# Nanobody recognition of a dynein light chain

The target was a dynein light chain from flowering plants (Mesangiospermae).

Target sequence: MLEGKAVVGETDMLEAMQRHALRLAGEALDLFDVTQSTDVAHFIKKEFDRSYGGGWQCIVGTDFGSFVTHQCGCFIYFGIGSLAILLFRGNTKS

Starting nanobody, numbered sequentially along the chain: DVQLVESGGGLVQPGGSLRLSCAASGDIFSVALYGWYRQAPGKQRELVATIFSDGGTDYADSVKGRFTISRDNAKNTVYLQMNSLRPEDTAVYYCNAVTIDDDGRPYEYWGQGTLVTVSS

Co-folded model of the target and the binder:
Amino acid sequence: MLEGKAVVGETDMLEAMQRHALRLAGEALDLFDVTQSTDVAHFIKKEFDRSYGGGWQCIVGTDFGSFVTHQCGCFIYFGIGSLAILLFRGNTKS
Amino acid sequence: DVQLVESGGGLVQPGGSLRLSCAASGDIFSVALYGWYRQAPGKQRELVATIFSDGGTDYADSVKGRFTISRDNAKNTVYLQMNSLRPEDTAVYYCNAVTIDDDGRPYEYWGQGTLVTVSS
């Protein structure tokens, strides 16, 4: 339902992973109101942790700037409805 | 490295059924998702179905209610049950997988395809 209103901004993810992120955002908005941005972020992050391994971070809002360090293939910034969503996995220090 | 091999394609009459299989082999740490795509003659390849590691599924509108994707993680195999087949389902069907290595890096692999022909 909301998948058709999503716009991918900047990403280095595989297309299948991009579609997964967009699908999860749409599902989150079926469960939560747009004002419940933390619940949306938590929903998306948890499912990405389950699917792709831990360490994913998700930020949801309407007006924010960001700059992050991320693993190759593990970054997407996209919009859905009135929300902007940043989803990435940071580098692990070792 | 990982290889995907599809099987189960063939000729079937309209209204018939086929079950496609795709076995993944090689150095597999984990498979995050499988997908089935198809490409009809003269058309672009299109997504048909996806199955995620948690068992969640997604389908193209054109196949909802007729096709079912499933996976057997013990065999590293994904299936596509295709029912109520129509001539417009005629295509080469490709298996796709996104794997995650032990460092968490994603990789994408494609099979070589299996032909499905739906014709009287």
């Amino acid at each position: 339902m909301l998948e058709g209103k999503a716009v991918v901004g900047e990403t280095d993810m595989l297309e299948a992973m991009q579609r997964h992120a967009l699908r999860l955002a749409g599902e989150a908005l079926d469960l939560f109101d747009v004002t419940q941005s933390t619940d949306v972020a938590h929903f998306i992050k948890k499912e990405f942790d389950r699917s792709y391994g831990g360490g994913w971070q998700c930020i949801v809002g309407t007006d924010f700037g960001s700059f992050v360090t991320h693993q190759c293939g593990c970054f997407i910034y996209f919009g859905i409805g009135s929300l902007a969503i940043l989803l990435f996995r940071g580098n692990t220090k070792s | 490295d990982v290889q995907l091999v599809e099987s189960g394609g063939g000729l079937v009459q309209p209204g018939g059924s086929l079950r496609l299989s795709c076995a993944a082999s090689g150095d597999i740490f984990s498979v995050a998702l499988y997908g089935w795509y198809r490409q009809a003659p003269g058309k672009q390849r299109e997504l048909v179905a996806t199955i995620f590691s948690d068992g969640g599924t997604d389908y193209a509108d054109s196949v909802k209610g007729r096709f079912t994707i499933s996976r057997d993680n013990a065999k590293n195999t994904v299936y596509l049950q295709m029912n109520s087949l129509r001539p417009e389902d005629t295509a080469v069907y490709y298996c796709n997988a996104v794997t995650i290595d032990d460092d968490g890096r994603p990789y994408e692999y494609w099979g070589q395809g299996t032909l499905v022909t739906v014709s009287s």

Every structure and effect described here came from computational prediction, not from measurement.

## The surface around target Ala16 and Tyr52

The first mutant combined Leu33→Tyr and Ile100→Leu, and its predicted binding was far inferior to that of the starting nanobody, which remained the working design. Binder residue 33, in CDR1, still lay against target Ala16, and residue 100, in CDR3, against target Tyr52. Binder Asp58 left target Arg23, but so small a change in contacts did not account for the loss.

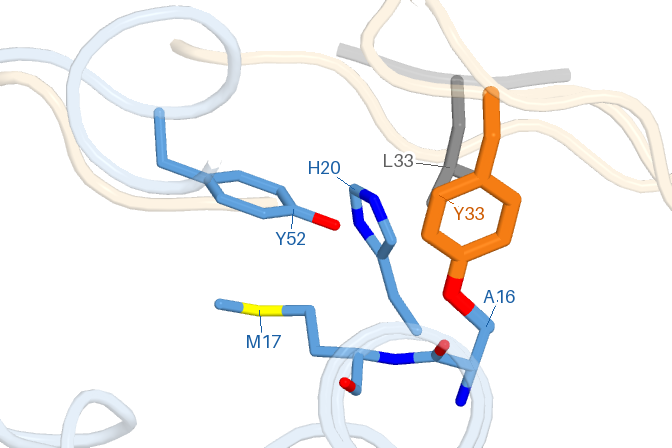
Leu33→Tyr beside target Ala16, Met17, His20 and Tyr52, with the old side chain gray, the new one orange and target residues blue. Throughout, dashed lines are the polar contacts of just the one model drawn; the text follows the consensus of the predictions, so the two can differ.

With Ala32→Ile and Leu33→Phe, the predicted strength of binding shrank sharply. In CDR1, Ile32 kept alanine's contact with target Tyr52, while Phe33 reached beyond target Ala16 to Met17 and Tyr52. However, binder Tyr37 and Thr57 lost their hydrogen bonds to target Arg19 and Arg23, respectively. The added bulk may have disturbed the fit elsewhere.

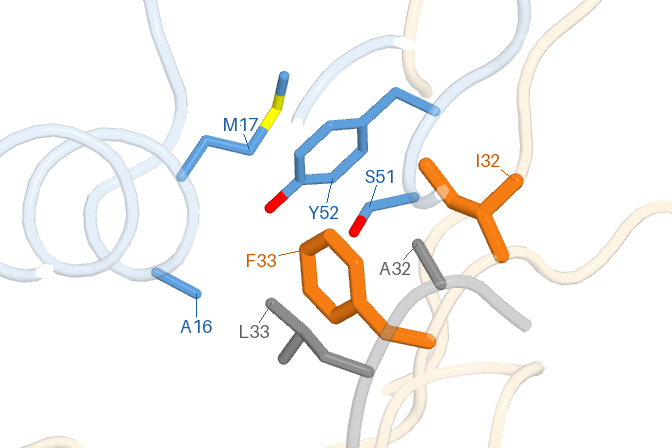
Leu33→Phe and Ala32→Ile beside target Ala16, Met17, Ser51 and Tyr52.

Following Ala32→Asn and Asp54→Arg, the modelled complex showed essentially unchanged binding, and neither substitution was kept. Binder Asn32 stayed on target Tyr52 and added a hydrogen bond to the neighboring Ser51 backbone. In CDR2, Asp54 had faced the like charge of target Glu47; Arg54 bonded to the backbone of target Arg50 but faced its positive charge. The hydrogen bonds from binder Tyr37 and Thr57 disappeared, so gains and losses may have cancelled.

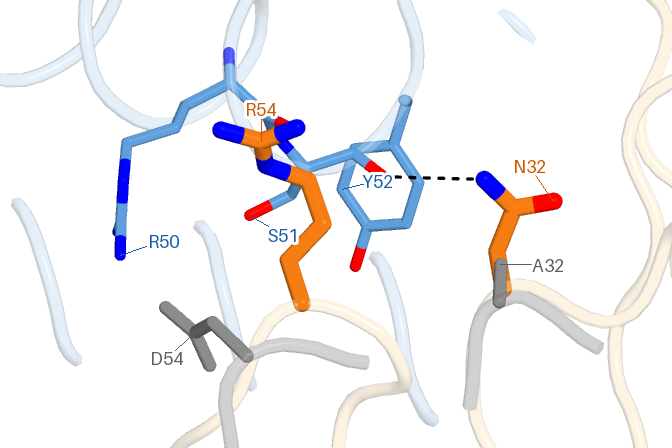
Asp54→Arg and Ala32→Asn near target Arg50, Ser51 and Tyr52, with the old binder laid onto the new pose.

The Ile100→Glu, Tyr107→Leu mutant was predicted to be a much weaker binder than the working design. In CDR3, Glu100 still met target Tyr52 and formed a salt bridge with target Arg89, while Leu107 lost tyrosine's light contact with target Leu14. Stripping water from a carboxylate can cost more than a salt bridge repays, although either substitution could have been responsible.

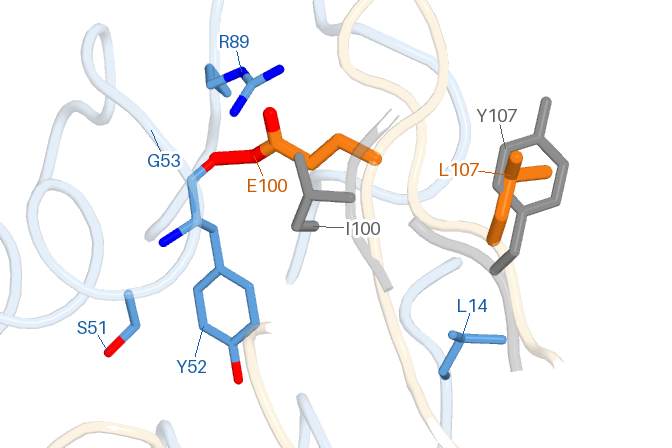
Ile100→Glu and Tyr107→Leu with target Leu14, Tyr52 and Arg89.

Ala32→Phe with Phe52→His made the binder's predicted hold far looser. Binder Ala32 had rested on target Tyr52, and Phe52, in CDR2, on target His20 and Arg23. The mutant could not be placed reliably, so crowding at the first position and poorer nonpolar packing at the second remained conjectures.

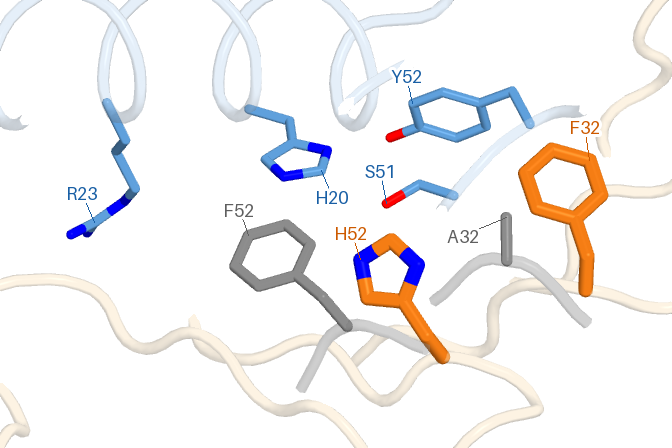
Phe52→His and Ala32→Phe with target His20, Arg23, Ser51 and Tyr52.

Set against the working design, the Ile100→Tyr, Tyr107→Trp mutant was far inferior in computed binding. Binder residue 100 stayed on target Tyr52, but Trp107 found no steady partner. The nanobody shifted, perhaps to accommodate the larger rings. Its framework Leu47 gained contact with target Glu15 and Ala16, while its hydrogen bonds to target Arg19 and Arg23 broke.

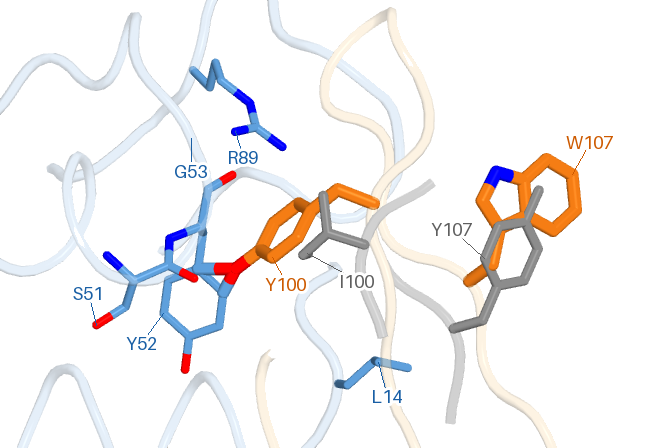
Ile100→Tyr and Tyr107→Trp with target Leu14, Tyr52 and Arg89.

## Contacts along CDR2, CDR3 and neighboring CDR1

For Ser53→Gly with Pro106→Thr, the expected strength of binding fell. In CDR2, glycine gave up serine's glancing contacts with target Arg50 and Ser51. In CDR3, threonine only grazed target Met17, where proline had been well seated. Both substitutions allow more backbone freedom, which may have made the loops harder to hold in place.

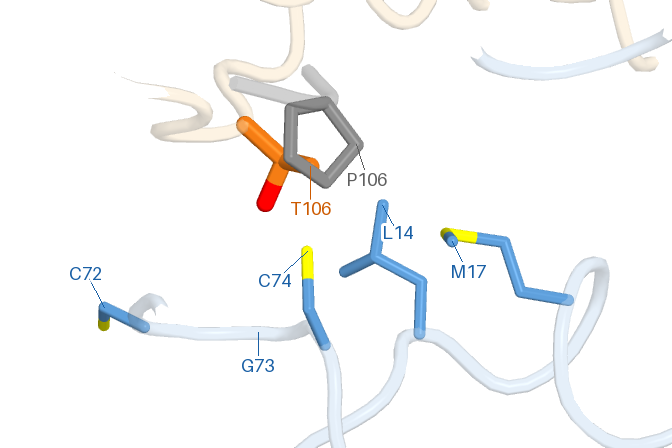
Pro106→Thr near target Leu14, Met17 and Cys72 to Cys74.

After Asp54→Asn and Asp58→Phe in CDR2, the modelled complex showed impaired binding. Binder Asn54 replaced the repulsion with target Glu47 by a hydrogen bond and leaned on target Arg50. Binder residue 58 moved from target Arg23 to Arg19, and binder Phe52 also lost touch with Arg23. The rearrangement around these arginines may have outweighed any relief from removing the like charge.

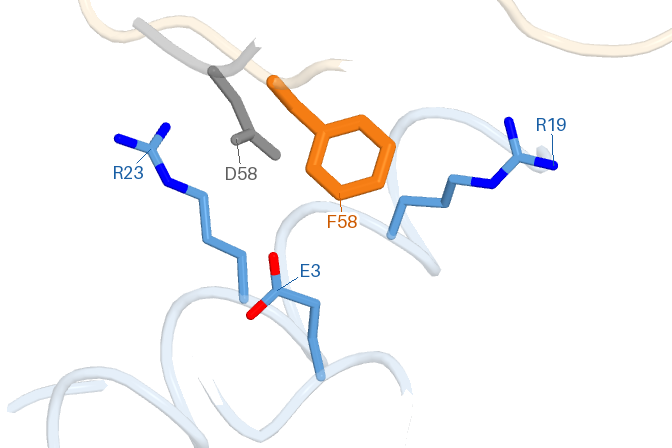
Asp58→Phe with target Glu3, Arg19 and Arg23.

Arg105→Asp and Glu108→Phe gave a mutant predicted to bind much more weakly than the working design. In CDR3, Arg105 had brushed target Arg89, and Glu108 had lain against target Leu14. An acid near arginine and a ring near leucine look complementary, yet no dependable binding arrangement emerged, leaving the loss unexplained.

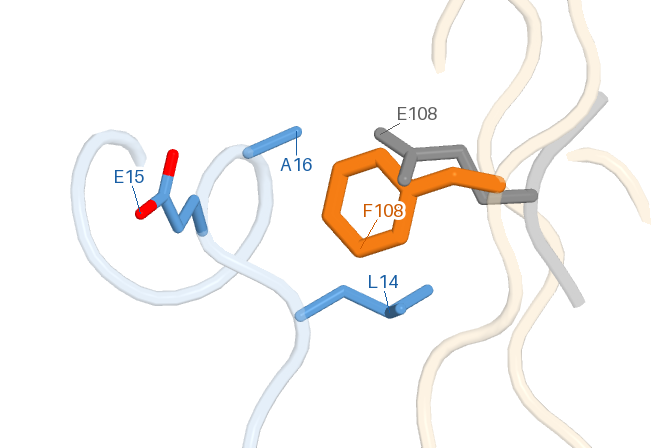
Glu108→Phe near target Leu14, Glu15 and Ala16, with the mutant laid onto the earlier design's pose.

Leu33→Lys with Ile100→Leu greatly loosened the expected hold on the target. The original binder residues had covered target Ala16 and Tyr52, respectively, and the mutant's position was uncertain. A charged lysine would plausibly suit the nonpolar alanine poorly, but Ile100→Leu had now appeared in two large losses and could also have contributed.

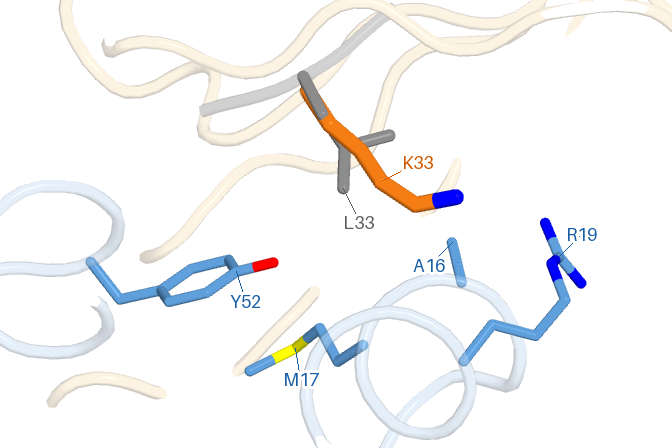
Leu33→Lys near target Ala16, Met17, Arg19 and Tyr52, with the mutant laid onto the earlier design's pose.

The Ile100→Met, Asp103→Ser mutant was practically indistinguishable from the working design in predicted binding and was not kept. Methionine took isoleucine's place against target Tyr52, and serine skimmed target Gln71 as aspartate had. A flexible, nonpolar side chain thus seemed acceptable at binder position 100, at least in this pairing.

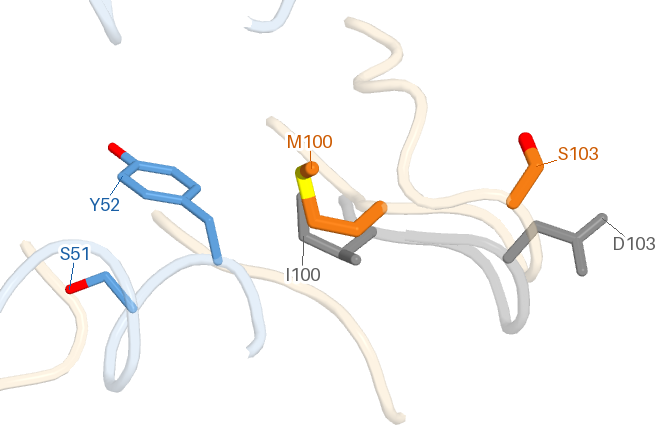
The Ile100→Met, Asp103→Ser mutant near target Ser51 and Tyr52.

## CDR2 and the target's charged helices

With Asp54→Leu and Asp58→Thr, the computed strength of binding persisted, and the working design stayed as it was. Binder Leu54 shed the like charge near target Glu47 and rested on target Arg50, while Thr58 preserved the contact with target Arg23. Neither aspartate appeared essential, perhaps because arginine's long side chain also offers a surface to uncharged partners.

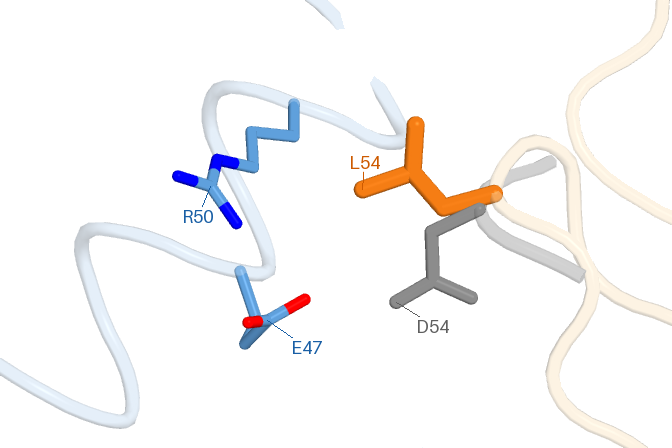
Asp54→Leu beside target Glu47 and Arg50.

Following Val31→Ile and Gly56→Asp, the modelled complex showed improved binding, and this mutant became the working design. Residue 31, in CDR1, had no steady target contact before or after. In CDR2, Asp56 formed a salt bridge with target Arg23 where glycine had offered nothing, although it also approached the like charge of target Glu27. Binder Asp54 gained a salt bridge with target Arg50, binder Asp103 a backbone hydrogen bond with target Gln71, and binder Pro106 a contact with target Gly73. Better charge pairing was a plausible cause, but neither substitution was tested alone.

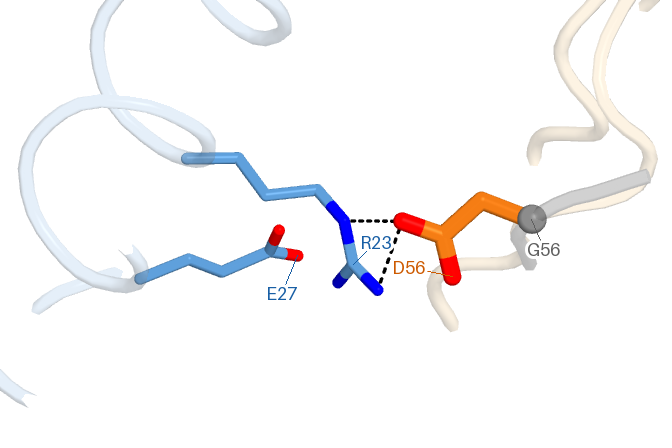
Gly56→Asp beside target Arg23 and Glu27.

The Ser53→Asn, Asp58→Phe mutant was predicted to be a far weaker binder than this new working design. Binder Ser53 had only grazed target Arg50 and Ser51, whereas Asp58 now made a salt bridge with target Arg23, which phenylalanine could not supply. No reliable pose was obtained. Since both Phe58 mutants had lost ground and the Thr58 mutant had not, ring bulk may have mattered more than charge alone.

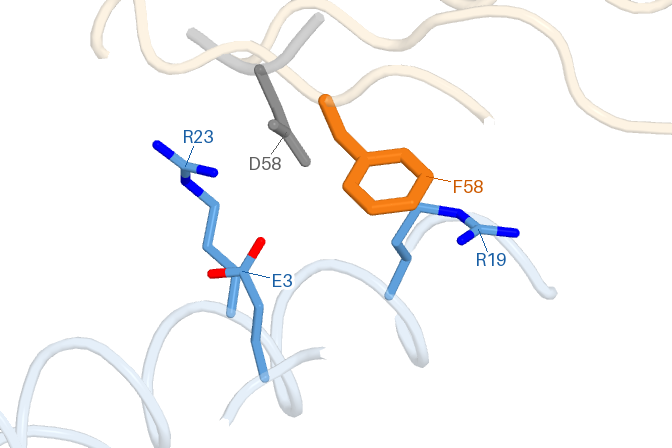
Asp58→Phe near target Glu3, Arg19 and Arg23.

Phe29→Ser with Asp54→Asn tightened the predicted hold, and both were carried forward. Residue 29, in CDR1, made no steady target contact in either form. Binder Asn54 remained against target Arg50, giving up that salt bridge but escaping repulsion from target Glu47. Binder Leu33 gained contact with target Tyr52, and binder Leu47 with target Glu15 and Ala16.

The gain came even though binder Tyr37 lost its hydrogen bond to target Arg19 and binder Asp56 moved away from both target Arg23 and Glu27. Broader packing and less repulsion may have compensated. Asn54 could not take sole credit, having also appeared in an earlier loss alongside Phe58.

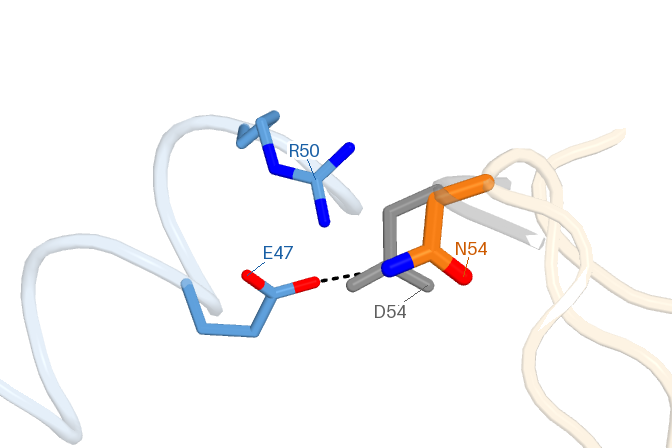
Asp54→Asn beside target Glu47 and Arg50.

## CDR3 and the target loop around Gln71

The Phe52→Ser, Arg105→Lys mutant was inferior to the updated working design in computed binding. Lysine preserved arginine's contacts with target Gln71 and Cys72, but serine lost the ring's contact with target His20. New salt bridges from binder Asp56 and Asp58 to target Arg50 and Arg23, respectively, did not make up the difference. The missing ring was the likelier cause, though it was not isolated.

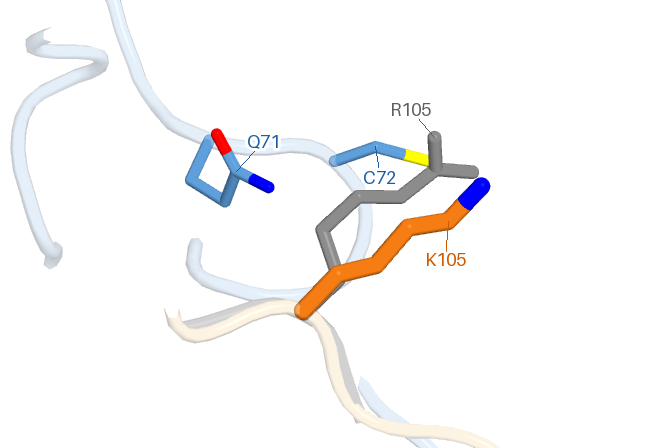
Arg105→Lys beside target Gln71 and Cys72.

For Gly104→His with Tyr107→Ile, the predicted strength of binding declined. Binder residue 104 kept its backbone hydrogen bond with target Arg89, while Ile107 lost tyrosine's faint contact with target Leu14. Binder Asp103 and Arg105 both lost interactions with target Gln71, suggesting that the substitutions had altered how CDR3 sat.

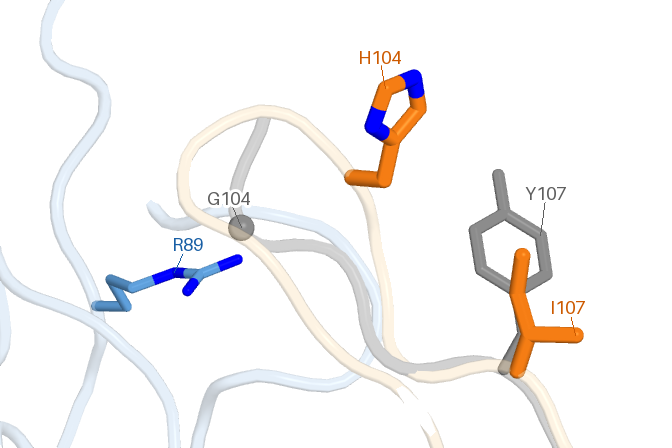
Gly104→His and Tyr107→Ile, shown with target Arg89.

After Asp103→Leu and Pro106→Trp, the modelled complex showed severely impaired binding. Tryptophan kept proline's contacts with target Met17 and Gly73, reached target Leu14 and hydrogen-bonded to the Gly73 backbone. However, binder residue 103 lost its backbone hydrogen bond with target Gln71, binder Arg105 left target Gln71 and Cys72, and binder Leu47 left target Arg19. The large ring may have gained its contacts at the expense of these others.

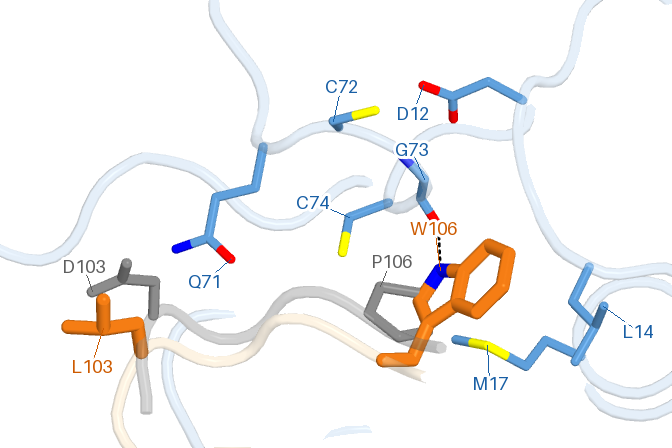
Pro106→Trp and Asp103→Leu with target Leu14, Met17 and Gln71 to Cys74.

## The interface as a whole

The best design carried Phe29→Ser, Val31→Ile, Asp54→Asn and Gly56→Asp. It was predicted to bind far better than the starting nanobody, with a confidently modelled interface.

Final sequence: DVQLVESGGGLVQPGGSLRLSCAASGDISSIALYGWYRQAPGKQRELVATIFSNGDTDYADSVKGRFTISRDNAKNTVYLQMNSLRPEDTAVYYCNAVTIDDDGRPYEYWGQGTLVTVSS

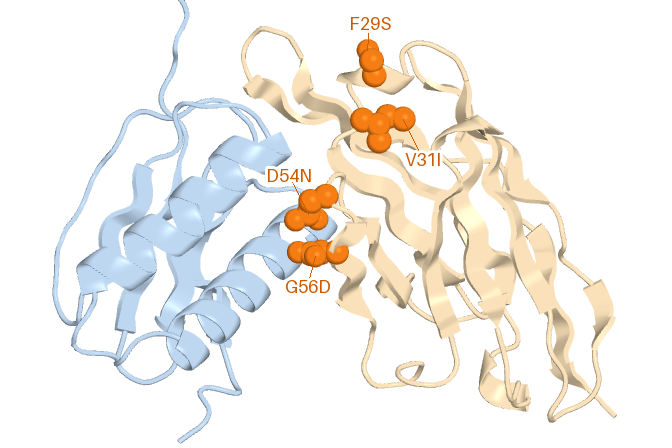
The final complex, with the target pale blue, the binder pale orange and the side chains that differ from the start as orange spheres.

The predictions favored modestly sized nonpolar side chains over the target's Leu14, Ala16, Met17 and Tyr52, supplied by binder Ala32, Leu33, Val98, Ile100 and Pro106. They also favored keeping binder Phe52 against target His20, with framework Leu47 lying along the same helix. In CDR3, Asp103 and Gly104 provided backbone hydrogen bonds with target Gln71 and Arg89, while binder Arg105 met target Gln71 and Cys72, and binder Glu108 met target Leu14.

In CDR2, the preferred combination was neutral Asn54 against target Arg50, an acid at binder position 56, and Asp58 beside target Arg19 and Arg23. The gains at positions 54 and 56 were inseparable from their CDR1 partners, Ser29 and Ile31, and Asp56 ended near the like charge of target Glu47, so its role remained uncertain.

The predictions disfavored mutants that put aromatic rings at binder positions 32, 33, 58, 100, 106 or 108, placed charge at 33 or 100, or replaced Phe52, Pro106 or Tyr107, although each substitution was judged as part of a pair. They generally favored preserving the nonpolar fit and adjusting its polar surroundings over adding contacts through bulk.